# Fitting a nanobody to the strands of a DUF2147 domain

A protein surface built mostly from β-strands poses a mixed chemical problem. Greasy side chains lie beside charged and polar ones, and glycines leave stretches of backbone exposed. A binder has to cover the nonpolar parts while leaving the polar groups a partner, whether protein or water.

The target here is a DUF2147 domain-containing protein from Candidatus Opimibacter skivensis, and the binder is a 114-residue nanobody.

Target sequence: MKTLLSTLIFFLMGLTSIYPQDYSLVGTWQGTKDGETGKFIFDKKGYAIMDQGGEKIGGKKYIAQGMTLKVIYDVNPTTDPKTIDFIIKKVDDDTEITRMVGIYKFVNEKTLILNLNTLDKVRPRKFDPHGEDQIVLSKIR

Starting nanobody: QVQLVETGGGLVQPGGSLRLSCTASGFTRGILLLTWYRQAPGKQRELVAVILVFIGRTNYTDSVRGRFTISRDNTKNMVYLQMNSLKPEDTAVYYCNVLGSESWGQGTQVTVSS

Modelled complex:
């Protein structure tokens, strides 16, 4: 007579545990804004590449302003919202030059939303579809 | 090896407009971010606006949001800061810079005087 309540509690706890949104960032993601197309490329080794029209910036090694640099992406998928940092470092001595802090979410396996703060290293707290910080990306590989 | 030159400053009344230009000799490749800063007398240099060059994504500090616009002209390798509705507190020397550079140009003076 009272066993139905106990079964319902376990069933509801089981439902919350089947909430996996564990899509992979690894791959190539394309965004278009004002007629320009850019790509974010995340590799399995933790490097991020930005590609505009075949011009690649970042990754394991790129040269800017007389420095040899790399761009690492670092994520925490267990927070809400999930966090992502793009960390720009010198290759030679691993000195961190700067980072862009942000949040991300998957709309589905093929659609990624990024919010990046490039101004003051203050992590965005929420997504705003009308905000200037939101980047919508489609997976193409 | 990047040289940045700021131009377009001047004297303007409150409510006026100016357009600043940032010219970078010899490159648009390898730049992830281009940023405008300003420094008022007796204050530390502060960030004003940034553009993520490869996708054209922009951001602004709250004090200028809605009044200033950073943009890029791909055909001329130039970045602009359009400043509208200028206020006396916008008076500063304005600088552009790129990610990882510790060298600064001479800047361009903006003076907003009633």
């Amino acid at each position: 007579m009272k066993t139905l309540l106990s079964t319902l509690i376990f069933f509801l706890m089981g439902l919350t545990s089947i909430y996996p949104q564990d899509y992979s960032l690894v791959g190539t993601w394309q965004g278009t804004k004002d007629g320009e197309t850019g790509k974010f490329i995340f590799d399995k080794k933790g490097y991020a590449i930005m590609d505009q029209g075949g011009e690649k910036i970042g990754g394991k090694k790129y040269i800017a302003q007389g420095m040899t640099l790399k761009v690492i992406y670092d994520v925490n998928p267990t927070t809400d919202p999930k966090t992502i940092d793009f960390i720009i470092k010198k290759v030679d001595d691993d000195t961190e030059i700067t980072r862009m802090v942000g949040i991300y979410k998957f709309v589905n396996e093929k659609t990624l939303i990024l919010n990046l703060n490039t101004l003051d290293k203050v992590r965005p707290r929420k997504f705003d579809p009308h905000g200037e910080d939101q980047i919508v990306l489609s997976k193409i590989r | 090896q990047v040289q940045l030159v700021e131009t377009g400053g001047g004297l303007v009344q409150p409510g006026g407009s100016l357009r600043l230009s940032c010219t970078a000799s010899g490159f648009t490749r390898g730049i992830l971010l281009l940023t405008w800063y300003r420094q008022a007398p007796g204050k530390q240099r502060e960030l004003v606006a940034v553009i993520l060059v490869f996708i054209g994504r922009t951001n602004y500090t709250d004090s200028v949001r809605g009044r200033f616009t950073i943009s890029r002209d791909n055909t001329k390798n130039m970045v602009y800061l359009q400043m509208n509705s200028l206020k006396p507190e916008d008076t500063a020397v304005y600088y552009c810079n790129v990610l990882g550079s510790e060298s600064w140009g001479q800047g361009t003076q903006v003076t907003v005087s009633s």

Residues are numbered sequentially along each chain, without an antibody numbering scheme. Every structure and outcome here comes from computational prediction, and nothing is measured in an assay. Each round makes one mutation in the current lead, the best design so far.

## The CDR2 and CDR3 loops

Round 1 makes N59Y in the binder's CDR2. The starting design cannot be placed reliably on the target, so N59 has no known partners. With this mutation, predicted binding gets worse. The variant's placement is also uncertain, leaving no contacts to explain the drop, and N59 stays.

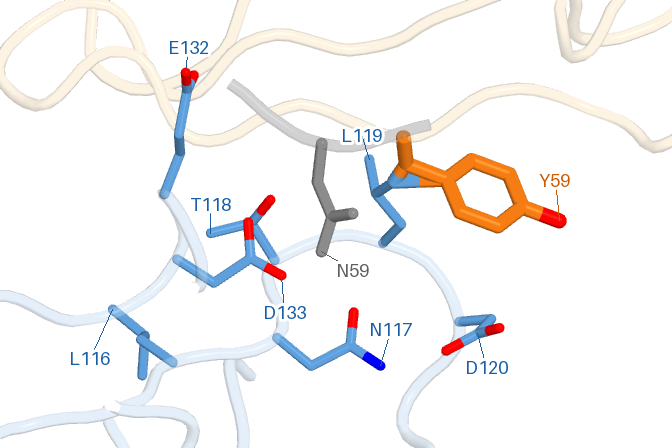
N59Y near target L116, N117, T118 and L119, with the old side chain gray, the new one orange and target residues blue, as in all the close-ups. Dashes in these pictures mark polar contacts in a single prediction; only those that persist from model to model count as bonds in the text.

Round 2 tries L52M, also in CDR2 and also without dependable contacts. The modelled interaction is essentially undisturbed. Methionine is a more flexible hydrophobe of similar size, but the binder still has no settled position, so this says little about the site. The mutation is not kept.

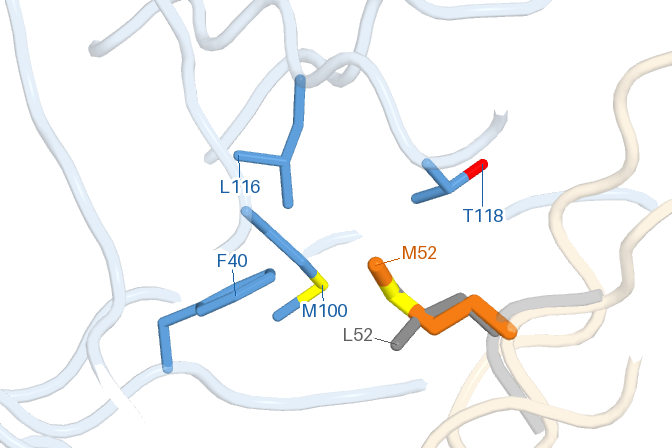
L52M with target F40, M100, L116 and T118.

Round 3 puts G100L into CDR3, where the glycine's partners are likewise unknown. The variant is predicted to perform much like the current lead. The added nonpolar bulk does not settle the complex, and the starting design remains the lead.

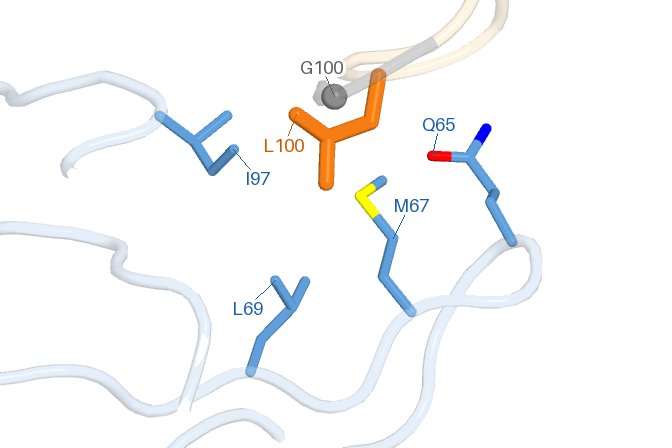
G100L with target Q65, M67, L69 and I97.

Round 4 returns to CDR2 with R57T, replacing an arginine that has no reliable contacts. The prediction places this variant above the current lead. The binder now takes a defined position, with T57 resting against target K33 and I135. A long, positive side chain may have been awkward beside that lysine, though there is no trustworthy earlier structure to check. R57T is carried forward.

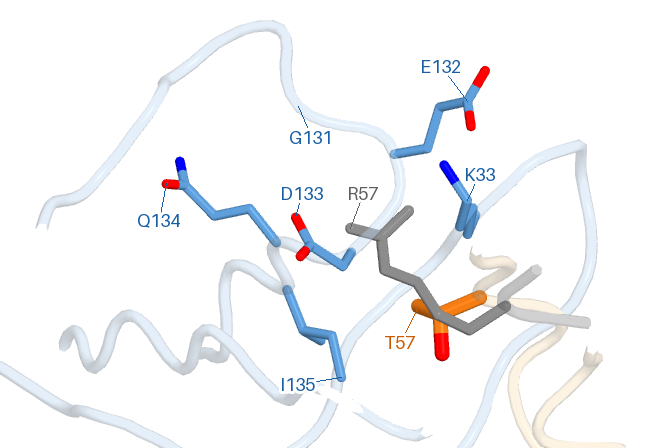
R57T with target K33, D133 and I135 and their neighbours.

## CDR1 and the turn of CDR2

Round 5 tests R29P in CDR1, where the arginine only grazes target E55 and I63. The R29P form is expected to grip the target less tightly. Proline keeps just a faint touch on E55, and binder I55 loses contact with target G38. Stiffening the loop may shift its neighbours, and removing a positive charge near a glutamate may add to the cost. R29 stays.

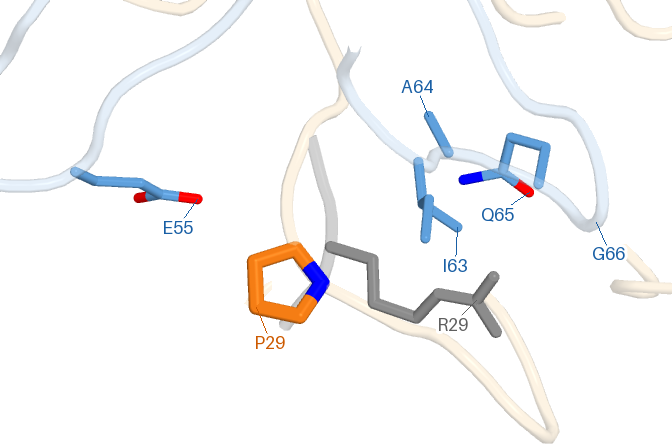
R29P with target E55, I63, A64, Q65 and G66.

Round 6 makes I55L in CDR2, where the isoleucine lies against target G31, G38 and I135. In the modelled complex, this is an affinity-enhancing change. L55 contacts target G31, K33 and T37, and its backbone hydrogen-bonds to target Q52, a role that binder F54 gives up. Binder F54 gains target I135, binder V53 gains target Q52, and the backbone of binder G30 bonds to target E55, while T57 leaves K33.

Leucine branches one carbon farther from the backbone than isoleucine does. That small difference plausibly lets the whole turn reseat itself. I55L joins the lead.

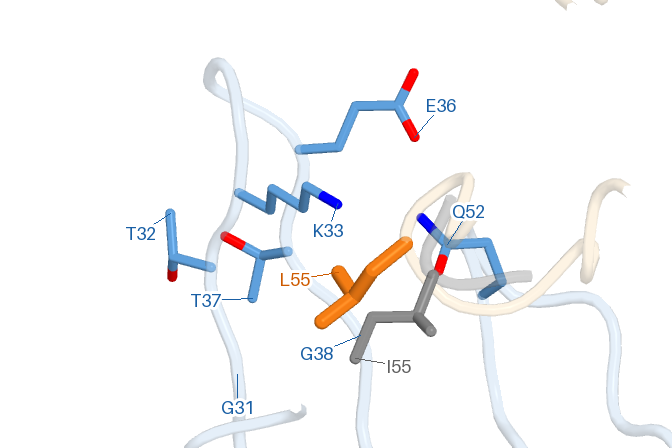
I55L with target G31, T32, K33, T37, G38 and Q52.

Round 7 tries L55P, replacing the leucine that touches target G31, K33 and T37 and bonds through its backbone to Q52. Here predicted binding gets far worse, and the binder can no longer be placed with confidence. Proline lacks a backbone NH and restricts the shape of the chain, so it probably disrupts the turn as well as removing leucine's reach. L55 stays.

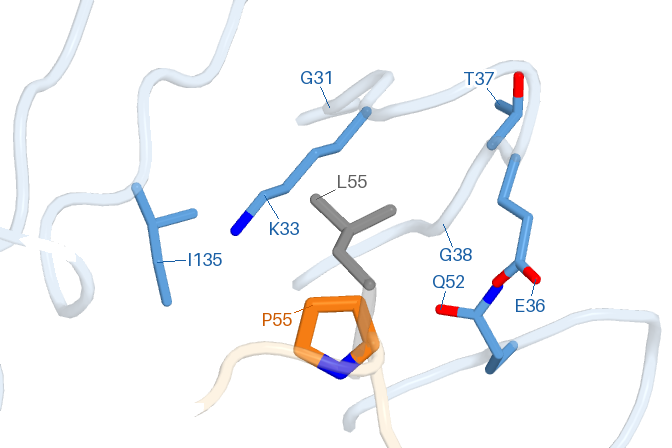
L55P, laid onto the earlier design's pose, with target G31, K33, T37 and Q52.

## Around the bases of the loops

Round 8 makes L34K at the end of CDR1, where the leucine has no consistent contact with the target. With this mutation, the computed interaction is reinforced. K34 has no consistent contact either, but CDR2 engages more fully: binder L52 reaches target M50, V53 reaches target I57, and L55 reaches target T32. The effect seems indirect, perhaps through the way the loops are supported, and the contacts do not show why lysine produces it. L34K is carried forward.

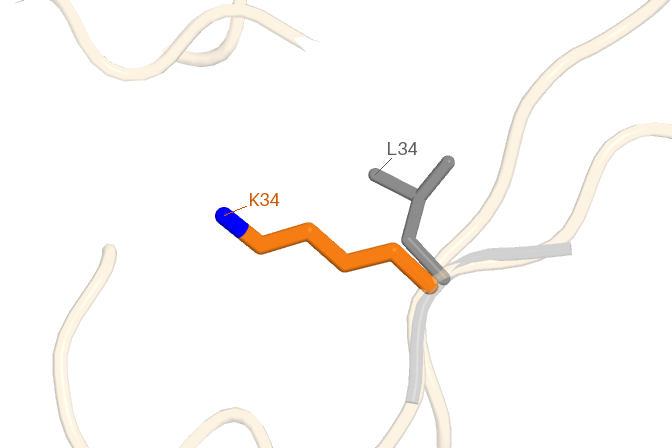
L34K, with no target residue close enough to be drawn.

Round 9 tests V50L at the start of CDR2, where the valine sits against target loop residues T118 and L119. The variant is predicted to underperform the current lead by a wide margin, and its position on the target becomes uncertain. Valine is compact and well suited to a strand, so the longer leucine may crowd the target loop or disturb the base of CDR2. V50 stays.

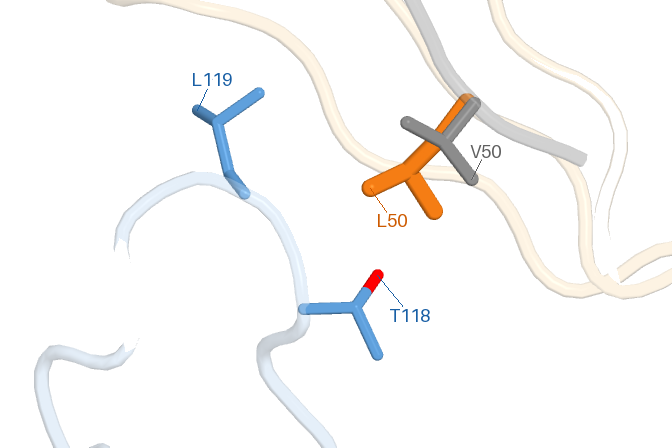
V50L with target T118 and L119.

## CDR2 and its neighbours across the sheet

Round 10 makes G56A, at a binder glycine that just brushes target K33. The calculation places it about level with the current lead. Alanine brushes K33 in the same way, while binder L55 gains target E36 and binder T58 loses a hydrogen bond to target E132. There seems to be room for a methyl group but little for it to do, and G56 is retained.

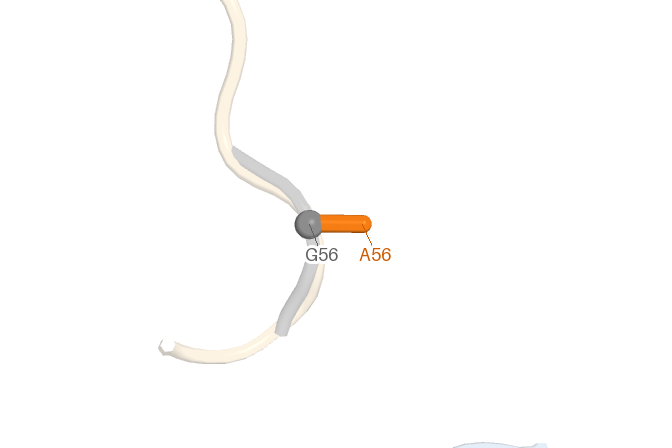
G56A, with no target residue close enough to be drawn.

Round 11 tries V53L, where the binder's valine contacts target Q52 and I57. The V53L form is predicted to hold the target less tightly. Leucine keeps the same partners, but binder L52 loses target M50, and in CDR3, V98 loses target Q65 and L99 loses target I97. The extra length may prop the surfaces apart, so V53 stays.

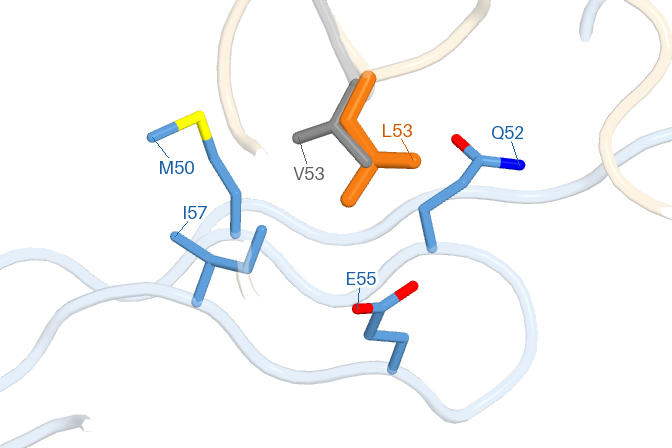
V53L with target M50, Q52, E55 and I57.

Round 12 makes F54Y. The binder's phenylalanine is nestled among target G38, K39, F40, M50, I135 and L137. In the model, this is a strongly affinity-reducing change. Tyrosine lies instead along target M50, D51, Q52, E55 and I57, and binder L55 moves onto G38 and F40. Binder L52 loses M50 and T118, and binder V2 loses its backbone hydrogen bond to target Q65.

A hydroxyl needs both space and a hydrogen-bond partner. The largely nonpolar pocket probably cannot accommodate it, so the ring moves to more polar surroundings and the interface shifts. F54 is retained.

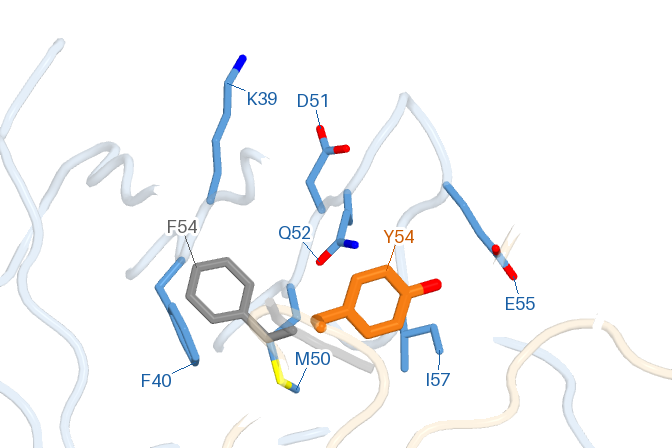
F54Y with target K39, F40, M50, D51, Q52, E55 and I57.

Round 13 tests L32I in CDR1, where the leucine covers target M50, I57 and I88. Predicted binding stays about where it was. Isoleucine covers the same patch, which appears to tolerate either branching pattern. Binder V53 gains target M50 as binder L52 loses it, L99 loses target I97, and N59 loses a hydrogen bond to target T118. The lead keeps L32.

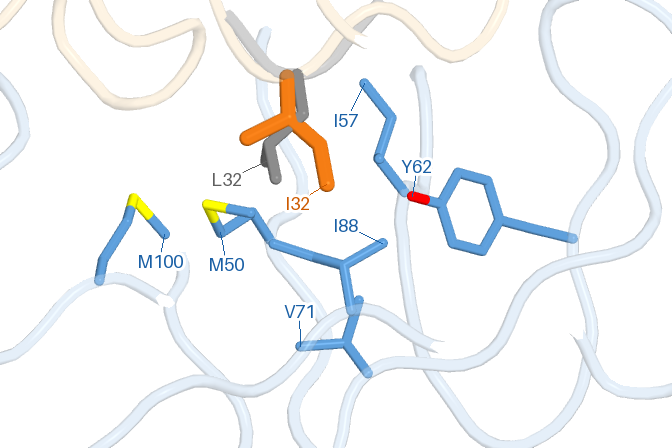
L32I with target M50, I57, Y62, V71, I88 and M100.

Round 14 makes L55M. The binder's leucine now touches target G31, T32, K33 and T37, with its backbone bonded to Q52. The modelled interaction is severely undermined. Methionine keeps G31, T32 and the backbone bond, but trades K33 and T37 for G38. Binder F54 gains target D51, while V53 loses target Q52 and I57 and binder L52 loses M50.

Isoleucine, proline and methionine all fare worse than leucine here, which suggests that the position depends on shape and that hydrophobicity alone is not enough. L55 stays.

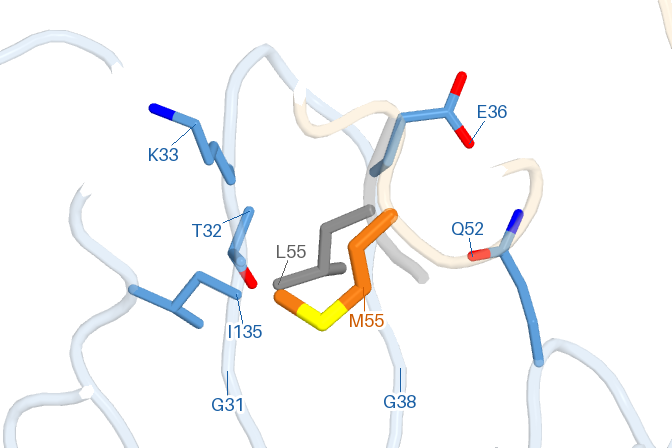
L55M with target G31, T32, K33, G38 and Q52.

Round 15 tries T57H, where the binder's threonine now rests against target D133 and I135. The variant is predicted to outperform the current lead. Histidine keeps I135, reaches target L116 and hydrogen-bonds to the backbone of D133. Binder N59 gains target N117 but loses L119, binder L52 loses T118, and T58 loses its bond to E132.

The ring offers a flat face for nonpolar contact and a nitrogen for hydrogen bonding. It likely spans this site better than threonine does, without arginine's length and permanent charge. T57H is kept.

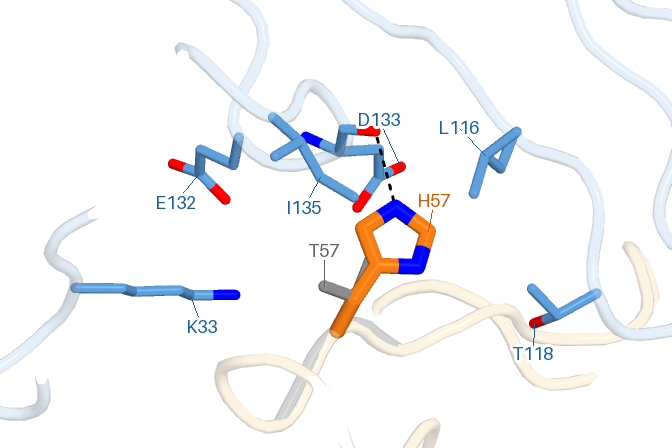
T57H with target K33, L116, T118, E132, D133 and I135.

## The assembled interface

The best design carries L34K, I55L and R57H, the last reached by way of threonine. It is predicted to bind far better than the start, and its interface is modelled with confidence.

Final nanobody: QVQLVETGGGLVQPGGSLRLSCTASGFTRGILLKTWYRQAPGKQRELVAVILVFLGHTNYTDSVRGRFTISRDNTKNMVYLQMNSLKPEDTAVYYCNVLGSESWGQGTQVTVSS

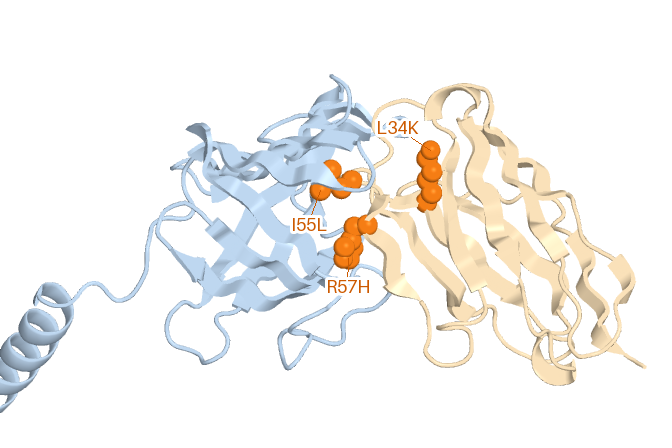
The whole final complex, with the target pale blue, the binder pale orange and the side chains that differ from the start shown as orange spheres.

The predictions favor an interface centred on CDR2. Binder position 54 calls for phenylalanine, without a hydroxyl, in the pocket around target F40, M50, I135 and L137. Position 55 favors leucine over the strands carrying target G31 and T37, with its backbone free to bond to Q52. Compact valines suit positions 50 and 53. At binder position 57, histidine is the best residue tried, pairing contact with target L116 and I135 with a bond to the D133 backbone.

In CDR1, either leucine or isoleucine at position 32 can cover target M50, I57 and I88, and lysine is favored at 34 despite making no steady contact. Around this core, binder N59 bonds to target L116 and T118, R72 forms a salt bridge with target E36, and the backbones of V2 and F27 bond to target Q65. The rounds do not directly test these polar contacts in a well-placed complex, so their importance is less certain.

The predictions argue against proline at binder positions 29 and 55, leucine at 50 or 53, tyrosine at 54, methionine at 55 and arginine at 57. Across the centre of this site, they favor closely fitted side chains, and even a seemingly conservative swap can carry a large predicted cost.